Target, a bacterial DUF433 domain-containing protein: MEKISNKEDFIEYYKQVVTIDPETMSGTPVFPNSRVPIQALFDYLETESALKEFREDFPGVSKEKILEVLNLSSYLIHHAEELLNENPS

Starting binder, a nanobody: QVQLVESGGGVVQAGGSLRLSCAASGSISGFYRMAWYRQAPGNVRRLVAAIRNPGGGTNYEDSVRGRFTISRDNAENTVSLQMNSLKPEDTAIYYCNVPGWDPRNGDYYSSWGQGTQVTVSS

Here is the predicted structure of the unmutated complex.
């Protein structure tokens, strides 16, 4: 995962990984060029056969896009304290 | 937006059984998954059981496997959790969850019920 040095660079990276459009699915975060919610991946990850079952059920989402979401999630977890302290409410 | 109402919780002695029911305000046949979660005081909400759509495959938390059974009734728009051989550590608020994505109506909305308390006394 490439190092992200400021807020603008993070926003640009985030938009490549996740699509949010208020006119589509009530603004639900989805995989790009799809109607598959990001939440669906995390729902499946709660189980042992997650990747196999997710790819069976949502074959239009490539493994690369799945990994991009996982990388973004790891970044957010590692920087959560900084984000919460800067903007605590 | 689908509304969910849980029922069937209560107080039961260890070794007893309860059946939780989750009534949905609309069709549940289009959602990719229905699930039960539980939350004990001071803990995060955790998955207990899930049932996939359309294949009907089920997933269970290890501590409940063999004791709990998730099922769905698409005609009645309900998801149920049969809980047998209950233990004090099963004490929690149980929540029904339907992810908000339904391909038939094109809208995403993640729905949770308000929860039903299950208390297992030893």
């Amino acid at each position: 995962m490439e190092k992200i040095s400021n807020k603008e660079d993070f926003i640009e990276y985030y938009k490549q990984v996740v699509t949010i459009d208020p006119e589509t699915m009530s603004g639900t975060p989805v995989f790009p060029n799809s109607r598959v919610p990001i939440q669906a991946l995390f729902d499946y990850l709660e189980t042992e056969s997650a990747l196999k079952e997710f790819r069976e059920d949502f074959p239009g989402v490539s493994k690369e896009k799945i990994l991009e979401v996982l990388n973004l999630s790891s970044y957010l977890i590692h920087h959560a304290e900084e984000l919460l302290n800067e903007n605590p409410s | 937006q689908v509304q969910l109402v849980e029922s069937g919780g209560g107080v039961v002695q260890a070794g007893g059984s309860l059946r939780l029911s989750c009534a949905a305000s609309g069709s549940i046949s289009g959602f990719y998954r229905m699930a039960w979660y539980r939350q004990a005081p001071g803990n995060v909400r955790r998955l207990v059981a899930a049932i996939r759509n359309p294949g009907g495959g089920t997933n269970y938390e290890d501590s409940v496997r063999g004791r709990f059974t998730i099922s769905r009734d698409n005609a009645e728009n309900t998801v149920s959790l049969q809980m047998n051989s209950l233990k004090p550590e099963d004490t929690a608020i149980y929540y029904c969850n339907v992810p908000g994505w339904d391909p038939r109506n094109g809208d995403y909305y993640s729905s949770w019920g308000q929860g039903t308390q299950v208390t297992v006394s030893s």

The target site combines helical residues, many acidic (D43, E53, E56, D57), with loop residues including M25, V30, R35, V36, P37 and E46. All structures and binding effects here come from computation rather than experiment.

Mutations are always in the binder, numbered sequentially rather than by an antibody scheme. Each design is built on and compared with the reference, the best design so far.

## Design 1

Q: The starting binder has no reliable pose, so its contacts are unknown. Is Y32D+G106M, in CDR1 and CDR3, an upgrade?

A: No, a predicted downgrade. There is still no dependable pose to explain why.

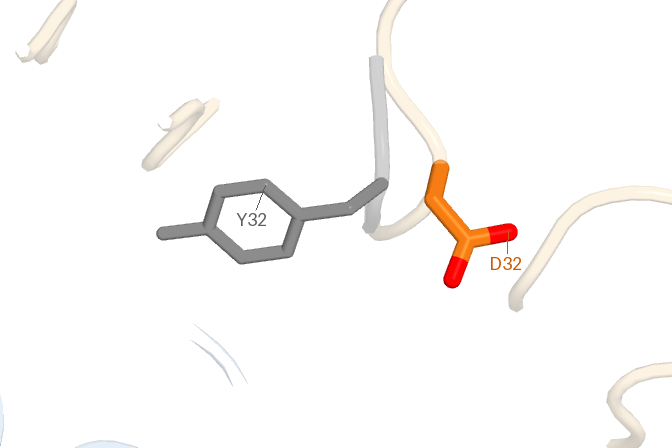
Y32D, with no target residue near enough to draw; close-ups show old side chains gray, new ones orange and target residues blue. Dashes in these pictures mark polar contacts in a single prediction; the text goes by what most predictions agree on, which may be fewer bonds.

## Design 2

Q: G106Q+Y108L changes CDR3 positions with no known partners. Does this variant hold the target as well as the start?

A: No, it is predicted to hold less well. Its placement remains uncertain, as does the cause.

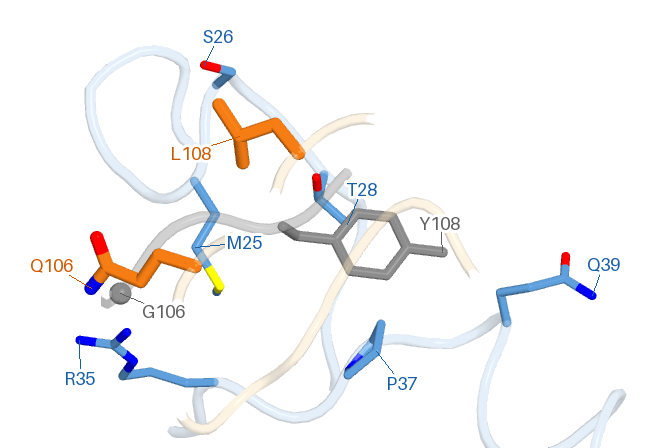
G106Q+Y108L with target M25, S26, R35 and P37.

## Design 3

Q: Y32V+N59R+G106E alters every CDR, again without known contacts. What happens to affinity?

A: Predicted affinity falls. No trustworthy pose emerges, and no single mutation can be blamed.

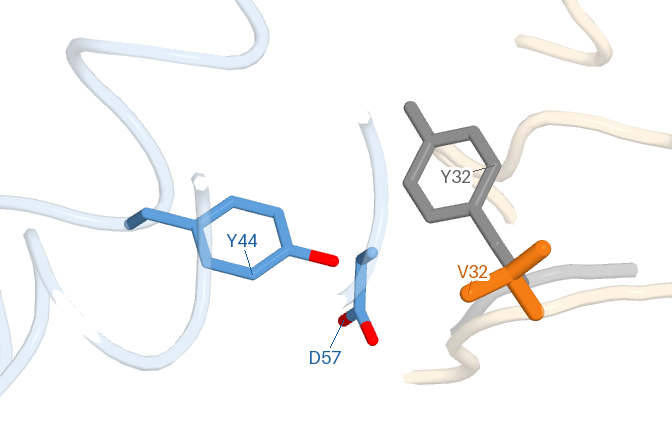
Y32V with target Y44 and D57.

## Design 4

Q: Is G106I+D107Y, at neighboring CDR3 positions whose contacts are unknown, an upgrade?

A: Yes, a predicted upgrade, and the new reference. A pose appears, with I106 grazing target S26 and Y107 grazing target S26 and T28. Such light contacts explain little, though losing a negative charge may suit this acidic target.

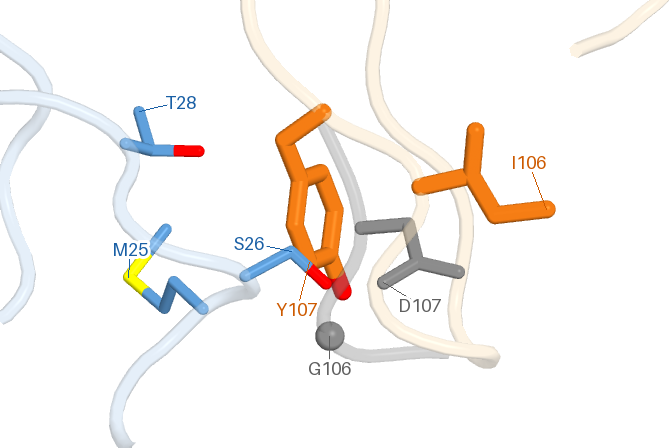
G106I+D107Y with target M25, S26 and T28.

## Design 5

Q: Binder Y32 rests against target A40, D43, Y44 and F58 and hydrogen-bonds to D43, which binder P99 only brushes. Does Y32V+P99W hold on as well?

A: Yes, and far better in the prediction, so both mutations stay. The pose shifts. W99 lies against target P37, Q39, A40 and D43 and takes over the D43 hydrogen bond, while V32 meets target D57 and F58. The smaller valine plausibly makes room for tryptophan.

Binder Y108 gains contact with target V36 and a backbone pairing with target R35. Binder R33 gains target Y44 but loses its salt bridge to target E46.

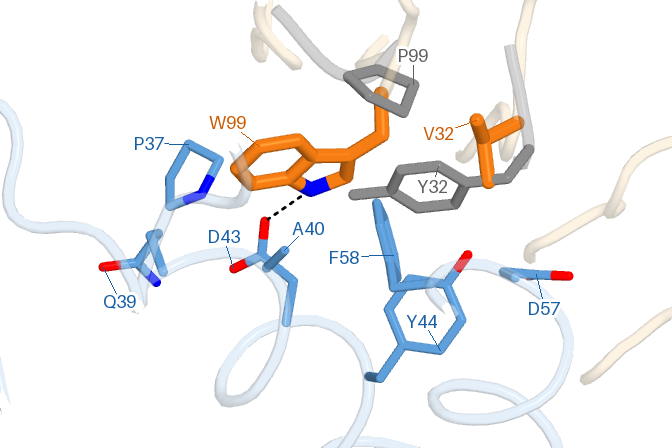
Y32V+P99W with target P37, A40, D43, Y44, D57 and F58.

## Design 6

Q: In CDR3, I106 skims target R35, while Y108 pairs with that residue's backbone and presses on target V36 and F58. What does I106M+Y108K do to affinity?

A: Predicted affinity falls sharply, and the pose becomes unreliable. Lysine probably suits those hydrophobic partners poorly, though M106 may contribute.

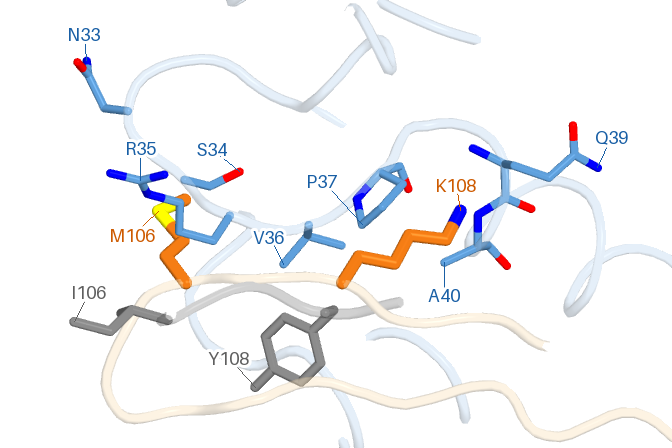
I106M+Y108K with target R35, V36 and P37.

## Design 7

Q: Binder N105 and Y109 have no steady partners, and I106 only skims target R35. Is N105I+I106N+Y109Q an upgrade?

A: Yes, a computed upgrade, and all are carried forward. I105 packs against target M25, Q109 brushes it, and N106 makes a backbone hydrogen bond to target R35. Binder W101 also gains R35, and binder Y107 gains target V30. Better coverage of these loops likely helps, but no mutation is isolated.

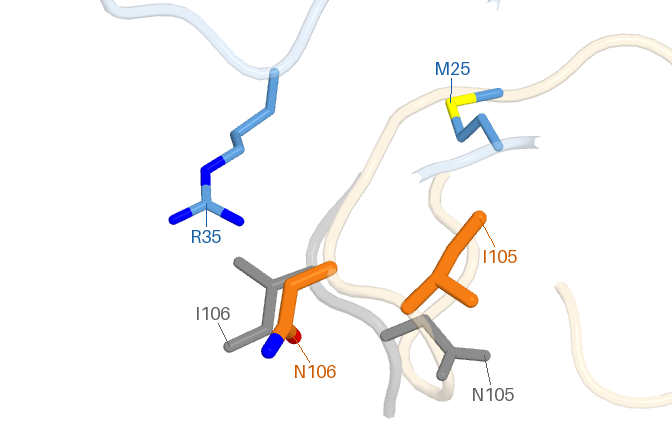
N105I and I106N with target M25 and R35.

## Design 8

Q: In CDR2, R52 forms salt bridges with target E53, E56 and D57, and N59 touches target T47 and hydrogen-bonds to E53. Binder Y107 covers target M25, V30 and R35. Does R52P+N59E+Y107L hold on as well?

A: No, its modelled hold is far weaker, with no settled pose. Removing a positive charge and adding a negative one beside target acids is probably costly, and leucine may cover less than tyrosine.

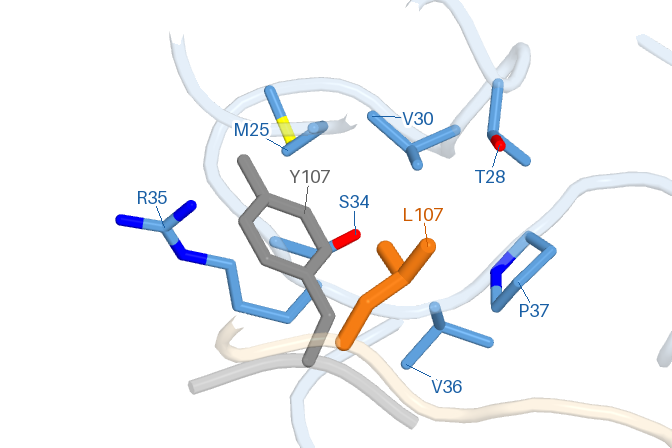
Y107L with target M25, V30 and R35.

## Design 9

Q: Binder R52 bridges to the target's acidic cluster, and N106 has a backbone bond to target R35. What happens to affinity with R52H+N106S?

A: Predicted affinity drops steeply, leaving no credible pose. Histidine is the likelier cause: shorter than arginine and mostly uncharged, it is a poor replacement in salt bridges.

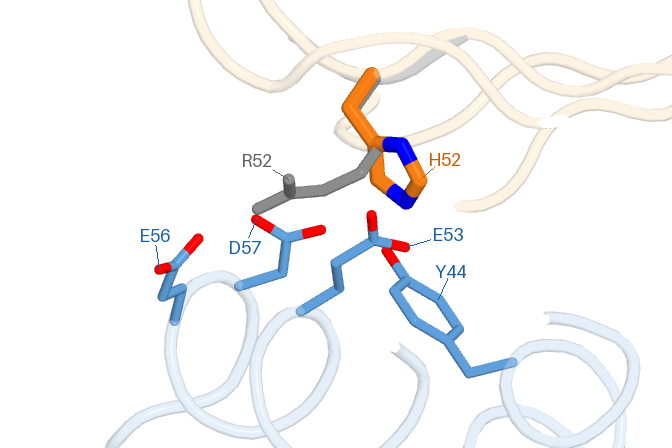
R52H with target Y44, E53, E56 and D57.

## Design 10

Q: Binder N106 bonds to target R35, and Q109 brushes target M25. Is N106F+Q109Y an upgrade?

A: No, more of a predicted sidegrade, so the reference stands. Both contacts persist. A bond made through the backbone can survive a very different side chain, which may explain the tolerance at 106.

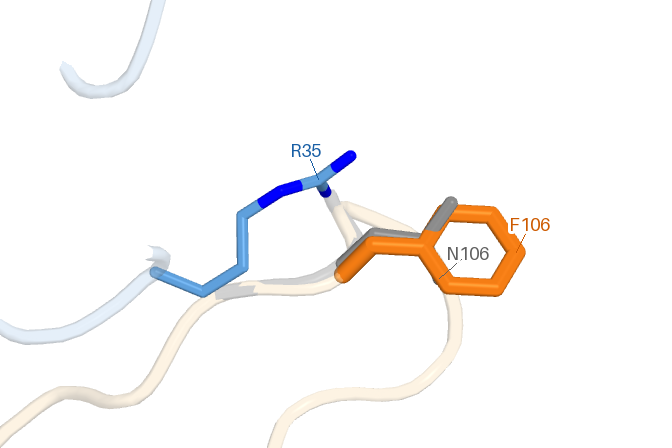
N106F with target R35.

## Design 11

Q: Binder W99 spans target P37, Q39, A40 and D43, hydrogen-bonding to D43, and W101 leans on target R35. Does W99I+W101F hold on as well?

A: No, it is predicted to hold less well. I99 touches target A40, D43 and Y44 but loses P37, Q39 and the hydrogen bond, while F101 hardly reaches R35. New bonds elsewhere, including binder S110 to target D43, apparently cannot replace the broad tryptophan rings.

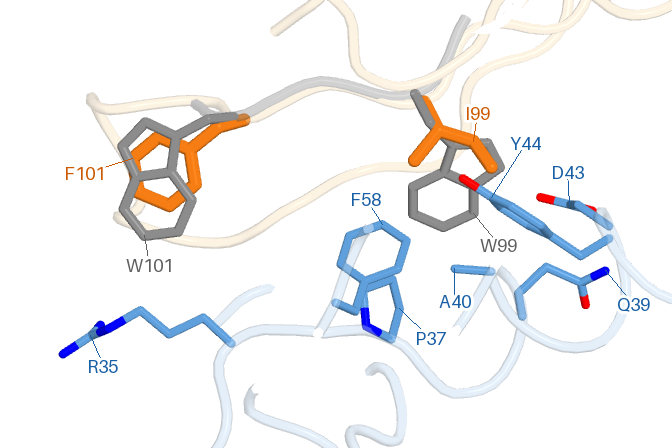
W99I+W101F with target R35, P37, Q39, A40 and D43.

## Design 12

Q: Binder V32 sits against target F58, and Y107 against target M25, V30 and R35. How does affinity respond to V32N+Y107E?

A: Computed affinity plunges, and the pose is no longer dependable. Both mutations put polar groups at largely hydrophobic contacts, a likely penalty even with the positive R35 nearby.

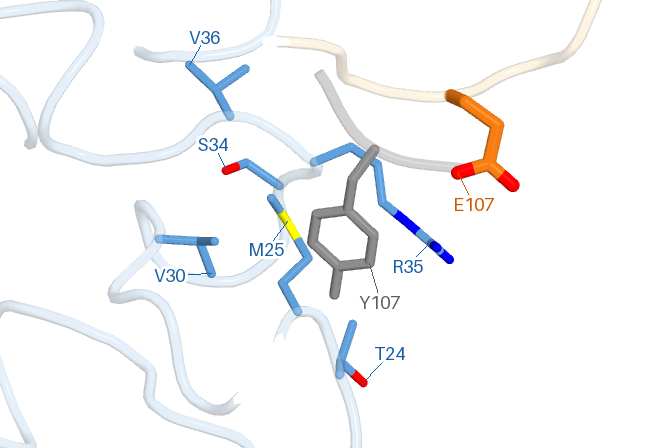
Y107E with target M25, V30 and R35.

## Design 13

Q: In CDR1, R33 hydrogen-bonds to the backbone of target D43 and lies against target Y44. Binder Y108 pairs with target R35 and touches V36 and F58. Is R33Y+Y108N an upgrade?

A: No, a large predicted downgrade, without a reliable pose. Losing either the arginine's reach and charge or the ring at 108 could be responsible.

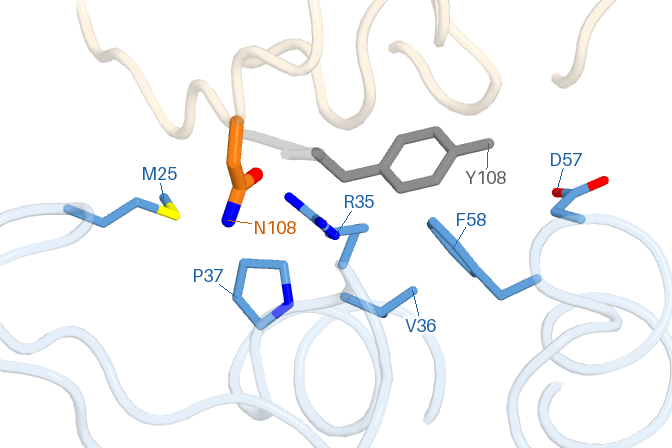
Y108N with target R35, V36 and F58.

## Design 14

Q: Neither N53 in CDR2 nor G100 in CDR3 touches the target steadily. Does N53A+G100Y hold on as well?

A: Yes, and even better by prediction, making it the reference. Neither new residue makes steady contact. In the binder framework, L47 gains a backbone hydrogen bond to target E46 as Y37 lets go of it. The contacts do not explain the gain; an effect on loop shape is possible.

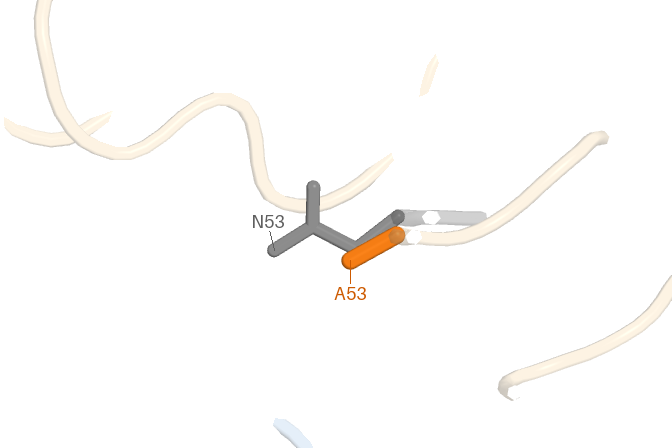
N53A, with no target residue near enough to draw.

## Design 15

Q: Binder V32 touches target D57 and F58, while Y108 engages target R35, V36 and F58. What happens to affinity with V32F+Y108F?

A: Predicted affinity falls. F108 keeps the tyrosine's contacts and adds packing against R35, but F32 loses F58 and only grazes target Y44 and D57. Target E46 trades binder L47 for binder Y37 and R33. Bulk at 32 seems the likelier problem.

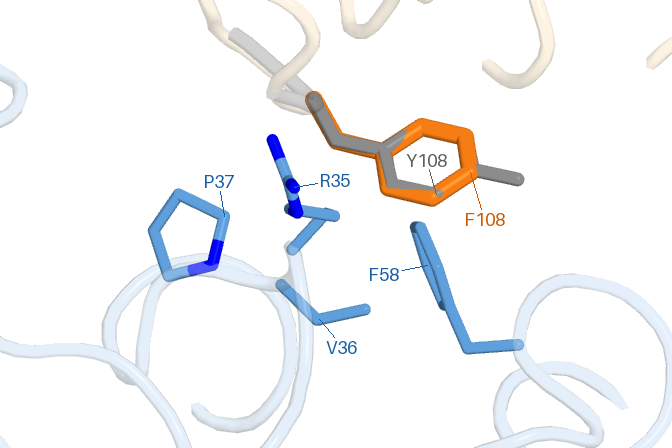
Y108F with target R35, V36, P37 and F58.

## Design 16

Q: Binder R52 pairs with target E53, E56 and D57, and I105 rests on target M25. Is R52E+I105K an upgrade?

A: No, a severe predicted downgrade, with no convincing pose. Glutamate would repel the acidic cluster, and lysine puts charge at a hydrophobic contact. Every design replacing R52 fares badly, though each carries other mutations.

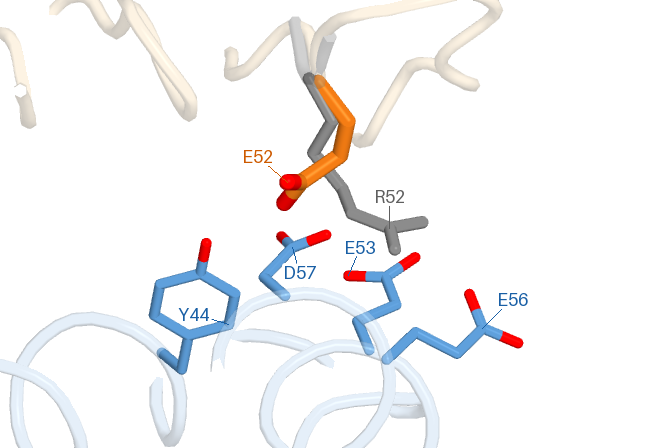
R52E with target Y44, E53, E56 and D57.

## Design 17

Q: Binder W101 leans on target R35, to which N106 makes a backbone bond. Does W101I+N106L hold on as well?

A: No, its predicted hold is much weaker. L106 keeps the bond and packs against R35, and binder I105 adds another backbone bond there. However, I101 has no steady contact, and binder Y107 loses target T24. The missing tryptophan probably matters most, since aromatic rings stack well against arginine.

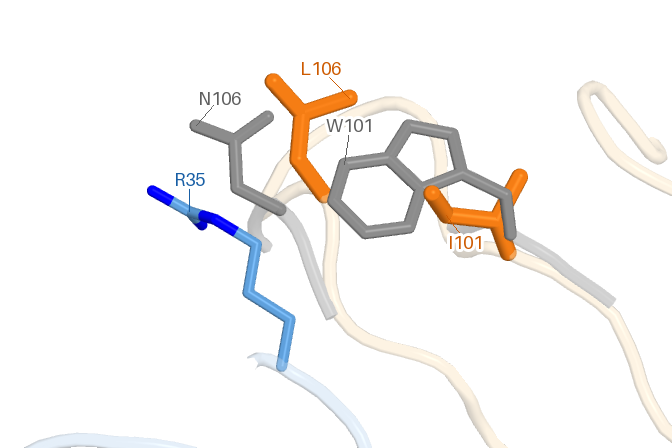
W101I+N106L with target R35.

## What this target wants

The best overall is design 14, predicted to bind far better than the start, with a confidently modelled interface.

Its sequence: QVQLVESGGGVVQAGGSLRLSCAASGSISGFVRMAWYRQAPGNVRRLVAAIRAPGGGTNYEDSVRGRFTISRDNAENTVSLQMNSLKPEDTAIYYCNVWYWDPRINYYQSSWGQGTQVTVSS

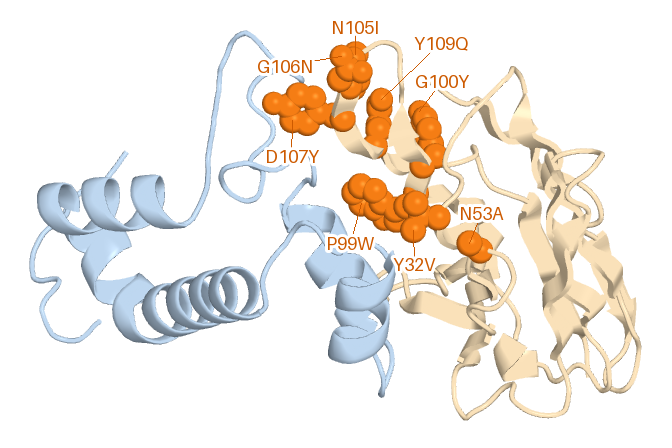
The final complex, with the target pale blue, the binder pale orange and side chains that differ from the start as orange spheres.

With the caveat that mutations are never tested singly, the predictions favor an aromatic-rich CDR3: W99 over target P37, Q39, A40 and D43, W101 against target R35, Y107 across target T24, M25, V30 and R35, and a ring at binder 108 against target V36 and F58. They also favor hydrophobic I105 on target M25, and small, nonpolar V32 beside target F58. Binder 106 and 108 bond to target R35 through their backbones, and the side chain at 106 appears to have some freedom.

On the acidic side, the predictions favor binder R52 facing target E53, E56 and D57, supported by binder N59 at E53 and binder R33 at target D43 and Y44. They argue against removing these arginines, placing acids in CDR2 near the cluster, shrinking the tryptophans, enlarging V32, or putting charged or small polar side chains at the hydrophobic contacts.